Researcher: The target is a bacterial 2-hydroxyacyl-CoA dehydratase: MKNTNSRQLARTWPYTRYKSFEASLRKAAEQWFSERGCEAHPRMGYCLARHDLWPMNLICEDVADYIRQEQERHLGEDSFPLHKYLHHGLSSQAMAFNLIGPLIVRNDLEPLKIAIERLGVEWPGGDVEAVFEHDDRSVFNEDNGQPTSIDIILSGSCNSLFIEAKLVEREFGGCSVFAGGDCEGRNPYPDRLGECYLHHIGRKYWQRLEELGFSEAALANGAICPFANYYQFFREAMFAFAKQGTFILLHDARNPAFLRSTDDGMAHGGLWPFLYEAIPQNLRHRVGRLTIQMVVEAIQESGGHEDWIGDFKKKYGLQ

The starting design is a 65-residue minibinder: GTKRFVERILESEEAYNAYKEFVNKVRNGEKITESDIMYVAHTIYYSLGGADPNLIDELISEILS

Computed backbone of the complex, before any changes:
Amino acid sequence: MKNTNSRQLARTWPYTRYKSFEASLRKAAEQWFSERGCEAHPRMGYCLARHDLWPMNLICEDVADYIRQEQERHLGEDSFPLHKYLHHGLSSQAMAFNLIGPLIVRNDLEPLKIAIERLGVEWPGGDVEAVFEHDDRSVFNEDNGQPTSIDIILSGSCNSLFIEAKLVEREFGGCSVFAGGDCEGRNPYPDRLGECYLHHIGRKYWQRLEELGFSEAALANGAICPFANYYQFFREAMFAFAKQGTFILLHDARNPAFLRSTDDGMAHGGLWPFLYEAIPQNLRHRVGRLTIQMVVEAIQESGGHEDWIGDFKKKYGLQ
Amino acid sequence: GTKRFVERILESEEAYNAYKEFVNKVRNGEKITESDIMYVAHTIYYSLGGADPNLIDELISEILS
């Protein structure tokens, strides 16, 4: 019997298709670096030899220049963090810079608008500004440490879109206190919040979870802390909703961890449909699932990006 | 802490092999290069589906000390 039930847990099962997906991306990245004469790591041809070589991981030089300028603009602040693995060919940050960066630098967001509107998501009105690595400490009272940082924000006159980018990741990211072993992952909500380190240091994740209606989800009321394995998902979705915006996952459609397809093309199973059930029903119209493939298609249809879109497809193994 | 993180590494063949290789190099007194550190760190990170880089750094520092 074919299993059409979305109850399979994508995050815990490596499939042969995932291994071949990751291997194909490693091969494409390695070929990209080799053909361009890049200095690659001796054991990882799909990774540059040093972090400071990260500009060679970007397809367009003007995008690399733009990213450097953004870093310089934020000197003396704790914002605009470059990921420590930005020089790795499979970096999701590098993928986001390579796909969206040219649209920003060349002032042509139209392809992204087309792709987003095809989801049924409302585009922000007026002149839309797109920025990478937006941070804001106020939503969760992040008065020290790392602020909430959003991969891509699109801001307009009426609405903001908050985009999380994933390439080969199999999860959104869990709570580091739990992952390190200093927390047993027992759900402290609602009567034992004093047991949560994040609550102890004044973070407002539990307050926002209740205020936004996430507290009604089965995942929030089980024996296991919802943040233990899904911290980043809740943090970013709640951030977007607290800002009265829309949360968007941008992912590679070939990655079966987030959404799996049957032979007949019907999507079921994966981390996305599982976590989608945790989103309050009245906020589900403020959520979207965008694929890298949808954005590439819109860019090709729109024209004017022929100088780099072919290289993007080659670098990321898209044909 | 890194206790649960090591348990997660042990459950991934690719991460475990990189971890074990690195530990053995250190215990055998072999010279540890930046290339060796990058290899083990990146292999653990991607093999675990995007693990916390700070936990990886903490673990590596513990092995080297």

How does it sit?

Modeller: Every structure and outcome here is computed, not measured. The binder's N-terminus and helix 1 hydrogen-bond to the target's F178–C183 stretch. Helix 2 offers glutamates to target R26 and R43. Helix 3 lays M38, Y39, H42, Y45 and Y46 across a patch including target H41, M44, Y85 and H88, while helix 4 reaches target K84.

Researcher: Do Y46G and G49K favour binding or disfavour it?

Modeller: They strongly disfavour it, in the prediction. Binder Y46 rests against target H88, L90 and V168, and G49 bonds to the backbone of target R170. The variant has no reliable placement, so I can only infer that losing the ring or crowding the loop is costly.

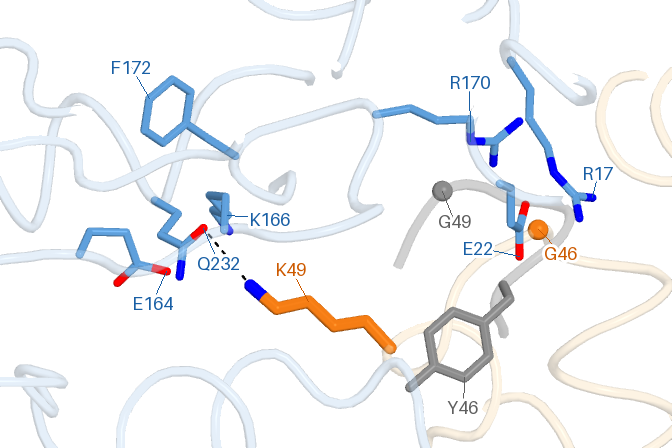
Y46G and G49K with target residues including R17, K166 and R170; old side chains are gray, new ones orange and target residues blue. In every panel, a dashed line is a polar contact in that particular model; the text follows the consensus of the predictions, so the two can differ.

Researcher: Is K3L with M38L something I'd regret ordering?

Modeller: Probably; predicted binding gets much worse. In helix 3, M38 reaches target H41, M44, A49 and H87, whereas leucine keeps only H41, perhaps because it is shorter and branched. Backbone bonds from binder residues 1–3 also disappear, so either mutation could be responsible.

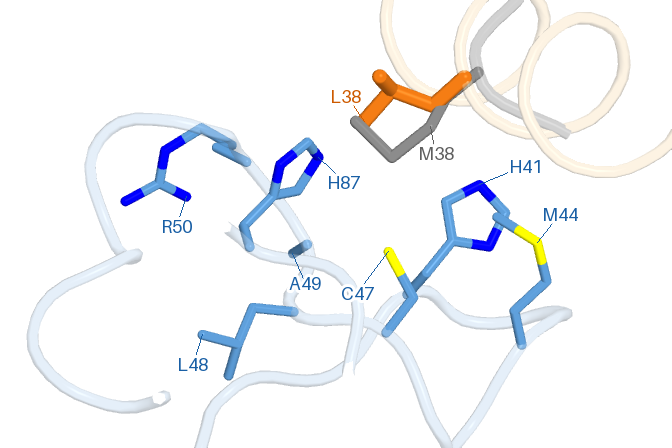
M38L with target H41, M44, A49 and H87.

Researcher: How's binding affected by R4P and Y45V?

Modeller: Very negatively, by the model. Proline drops R4's bonds to target F178 and C183 and, lacking a backbone NH, may distort helix 1, where neighbouring bonds go too. Valine still meets target Y85 but loses Y45's hydrogen bond to H83.

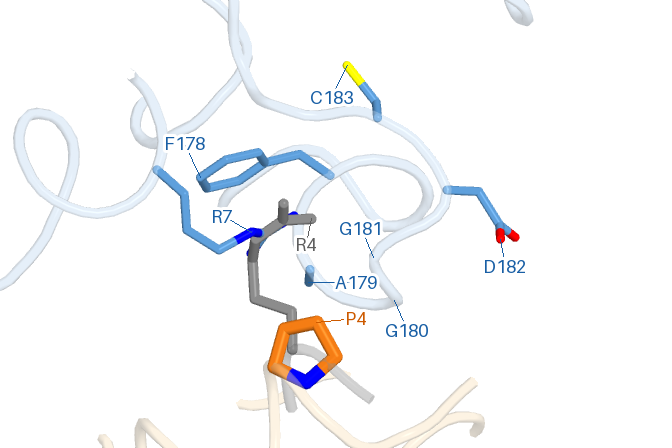
R4P with target R7 and F178–C183.

Researcher: Would swapping the incumbent for the D52E, P53W variant improve our hit?

Modeller: No, it's a predicted setback. Loop residue 52 only grazes the target either way. In helix 4, tryptophan trades proline's contact with target K84 for H83 and Y85. Binder G1 and T2 lose their backbone bonds, so the extra bulk may shift the pose.

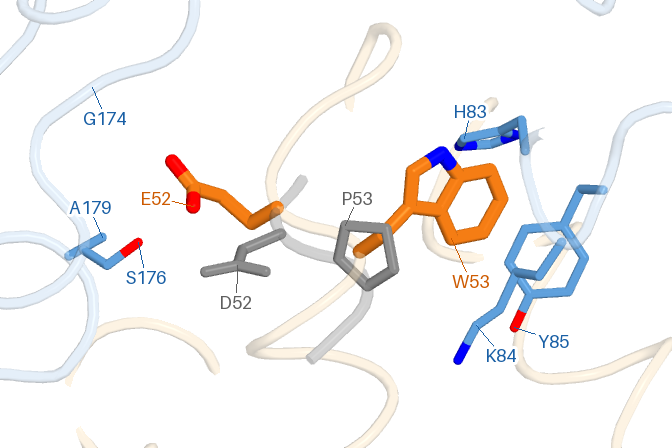
P53W and D52E with target H83, K84, Y85 and S176.

Researcher: Do M38I and Y39K favour binding or disfavour it?

Modeller: They're predicted to disfavour it heavily, and no dependable pose emerges. Both original residues cover target H41 and M44. Branched isoleucine may fit poorly, and lysine would put positive charge where tyrosine lies against target R43.

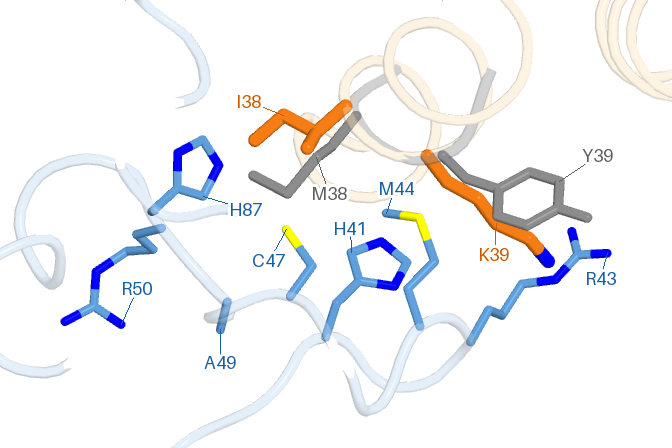
M38I and Y39K, superimposed on the earlier design's pose, with target H41, R43 and M44.

Researcher: Would I regret ordering S12D with Y39F?

Modeller: No, predicted binding improves, and this becomes the incumbent. Loop residue S12 has no steady partner, but aspartate forms a salt bridge with target K19. Phenylalanine keeps tyrosine's contacts with target H41, R43 and M44, suggesting the hydroxyl is dispensable.

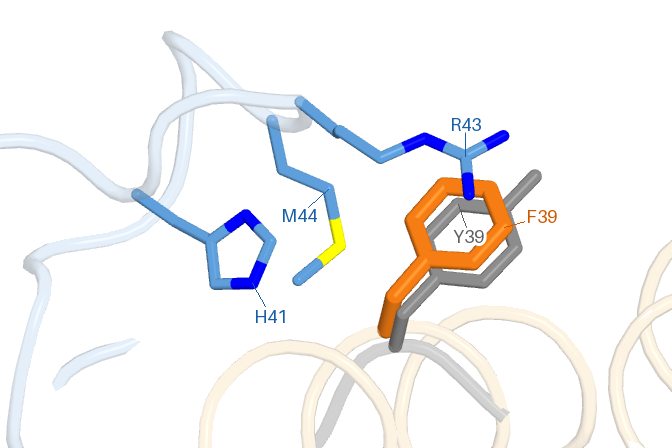
Y39F with target H41, R43 and M44.

Researcher: How's binding affected by A41S and Y45H?

Modeller: Positively, the prediction says, so both carry forward. Binder residue 41 only brushes target Y85 before and after, while histidine keeps Y85 and gives up H83. Nearby, binder H42 gains a hydrogen bond to target H87, and M38 exchanges target M44 and H87 for R50. Binder R4 adds a backbone bond to target G180. The gain may come from this resettling.

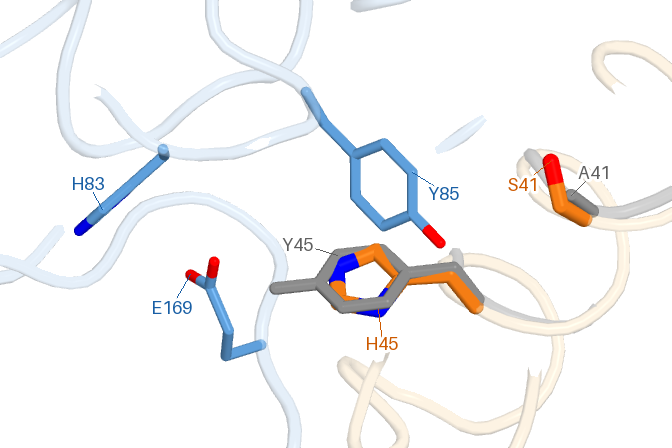
Y45H and A41S with target H83, Y85 and E169.

Researcher: Would the F5M, E11R variant improve on the incumbent?

Modeller: No, it's computed to be a lateral change, so the incumbent stays. In helix 1, methionine loses F5's backbone bond to target A179, and arginine loses E11's salt bridge with target R11. Binder D12, which pairs with target R17 in the incumbent, picks up K19 and may compensate.

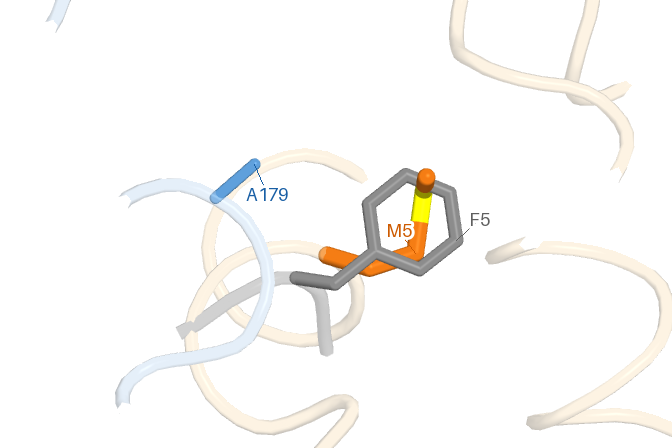
F5M with target A179.

Researcher: Do R4H and M38F favour binding or disfavour it?

Modeller: They sharply disfavour it, as modelled. Histidine bonds to target R7 but loses R4's backbone partners and its salt bridge with target E184. Phenylalanine spreads onto target M44, C47 and H87, yet binder D12 and E14 both leave target R17. The larger ring may displace the binder.

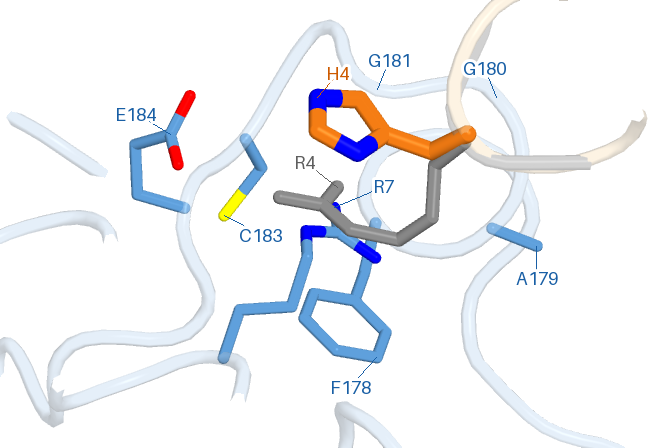
R4H with target R7, F178, C183 and E184.

Researcher: Is R8K with T43W an order I'd regret?

Modeller: Probably; expected binding gets worse. Lysine preserves R8's salt bridge with target E171. In helix 3, threonine skims target M44, whereas tryptophan hydrogen-bonds to the target's Y46. However, binder D12 and E14 lose their bridges to target R17, and E14 also loses R26, which plausibly outweighs that bond.

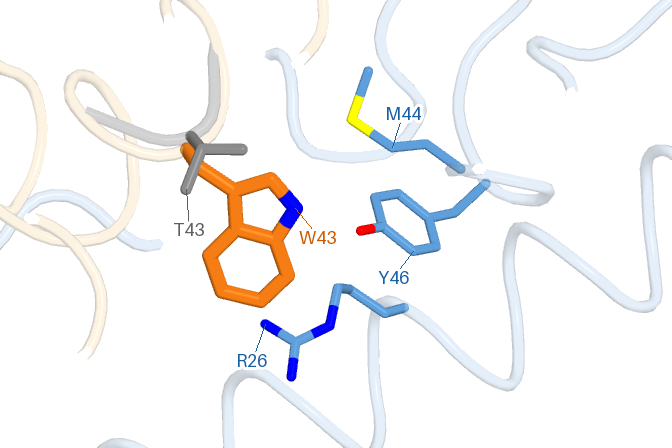
T43W with target R26, M44 and Y46.

Researcher: How's binding affected by R4Q and D52N?

Modeller: It isn't, really, in the prediction, and the incumbent stands. Glutamine touches target R7 and G181 but loses R4's hydrogen bonds and salt bridge, while residue 52 stays marginal beside target S176. So arginine looks less essential than its contacts imply, and losing it probably doesn't explain the R4P or R4H designs.

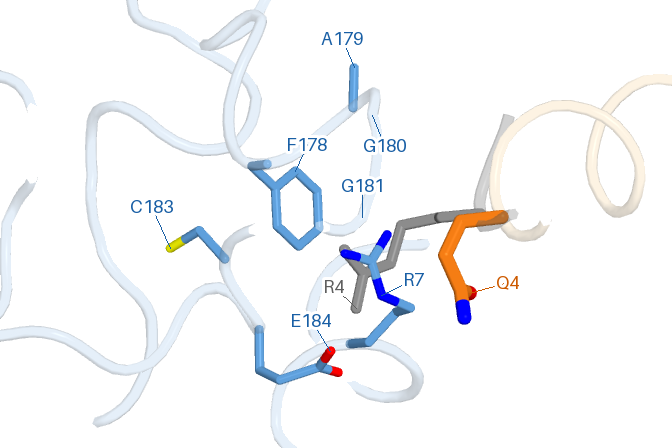
R4Q with target R7, F178, G181 and E184.

Researcher: Would swapping in L48Q and G50N improve our hit?

Modeller: No, the model shows a setback. Residue 48, ending helix 3, makes little contact either way, and asparagine presses against target E169, which glycine merely skirts. Binder residues 1–3 lose their backbone bonds, but the local contacts don't explain why.

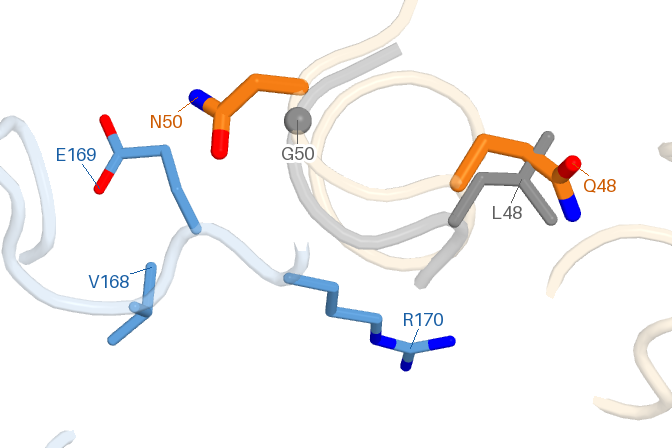
G50N and L48Q with target V168, E169 and R170.

Researcher: Do E21L and G49D favour binding or disfavour it?

Modeller: They disfavour predicted binding by a wide margin. Leucine removes helix 2's salt bridge with target R43. Aspartate loses G49's backbone bond to target R170 and sits near negatively charged E171. With both lysine and aspartate appearing in much poorer designs, this loop may need glycine's small size or flexibility.

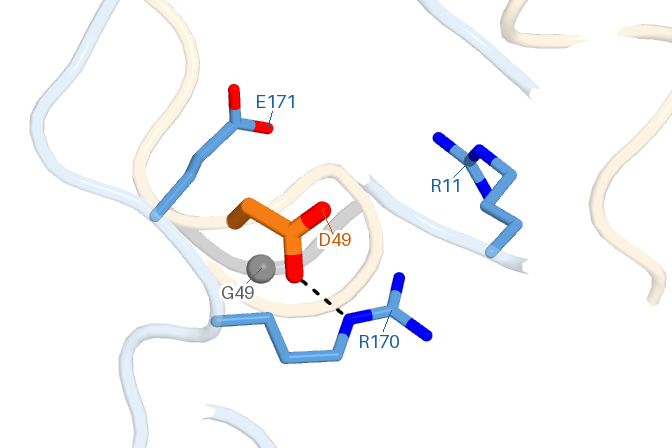
G49D with target R11, R170 and E171.

Researcher: Would I regret ordering F39Y with H45Y?

Modeller: Not really; predicted binding is about unchanged, so the incumbent remains. Y39 covers the same target residues as phenylalanine, and Y45 regains its bond to target H83. Since both are reversions, S12D and A41S may account for the earlier gains, though neither is tested alone.

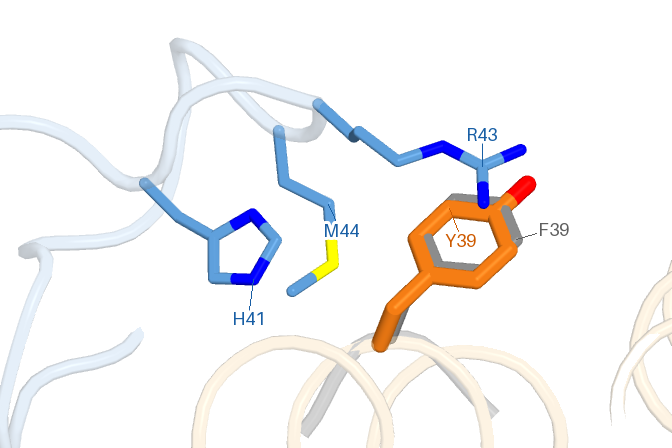
F39Y with target H41, R43 and M44.

Researcher: How's binding affected by E14K and M38L?

Modeller: Very negatively, according to the model. Binder E14 bridges target R17 and R26, whereas lysine faces R26 with like charge. Leucine again keeps only target H41, losing A49 and R50. Repulsion and poorer packing could both contribute.

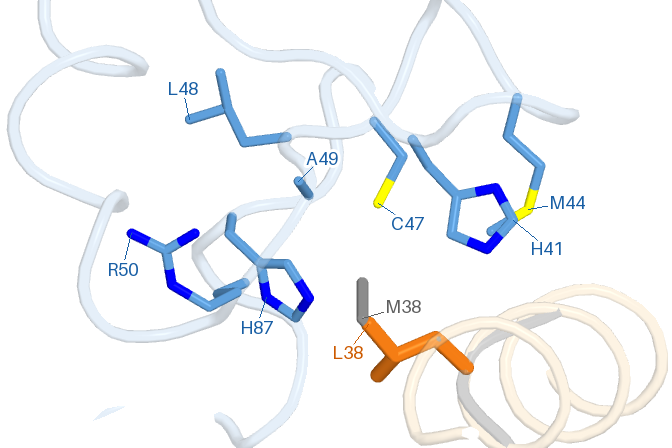
M38L with target H41, A49 and R50.

Researcher: Would the P53V, D57E variant be a better hit than the incumbent?

Modeller: No, it's a predicted sideways move. Valine keeps proline's contact with target Y85 and adds K84, and glutamate preserves D57's salt bridge to K84. Helix 4 seems to tolerate these modest changes.

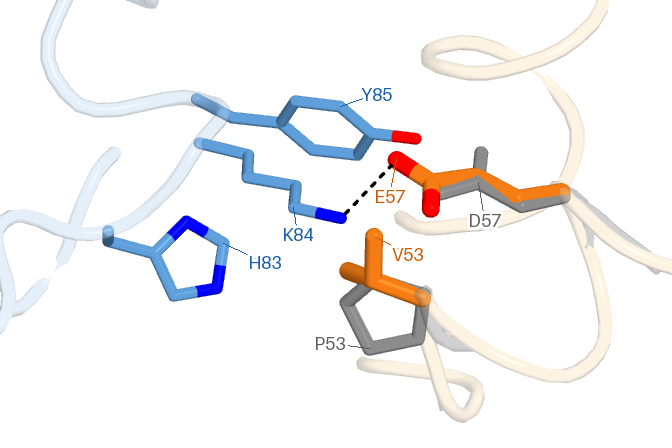
P53V and D57E with target H83, K84 and Y85.

Researcher: Which design comes out best overall?

Modeller: The incumbent, carrying S12D, Y39F, A41S and Y45H, has a confidently modelled interface and better predicted binding than the start: GTKRFVERILEDEEAYNAYKEFVNKVRNGEKITESDIMFVSHTIHYSLGGADPNLIDELISEILS

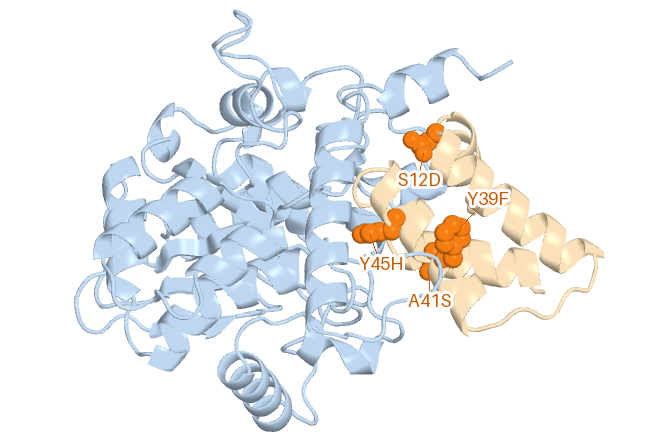
The final complex, with the target pale blue, the binder pale orange and side chains that differ from the start as orange spheres.

Researcher: What does this target want from a binder?

Modeller: With the caveat that mutations come in pairs, the predictions favour a helix 3 with flexible, unbranched methionine at 38, phenylalanine or tyrosine at 39, histidine or tyrosine at 45, and H42 and Y46 retained beside target H87 and H88. Serine suits 41, and glycine at 49 seems to let the backbone meet target R170.

They also favour acidic residues at binder 12, 14, 21 and 57, facing target R17 or K19, R26, R43 and K84. Helix 1 is more forgiving, accepting glutamine at 4 and methionine at 5. Avoid replacing M38 or G49, stripping the ring from 46, or introducing lysine at 14 or 39, proline at 4, or tryptophan at 43 or 53.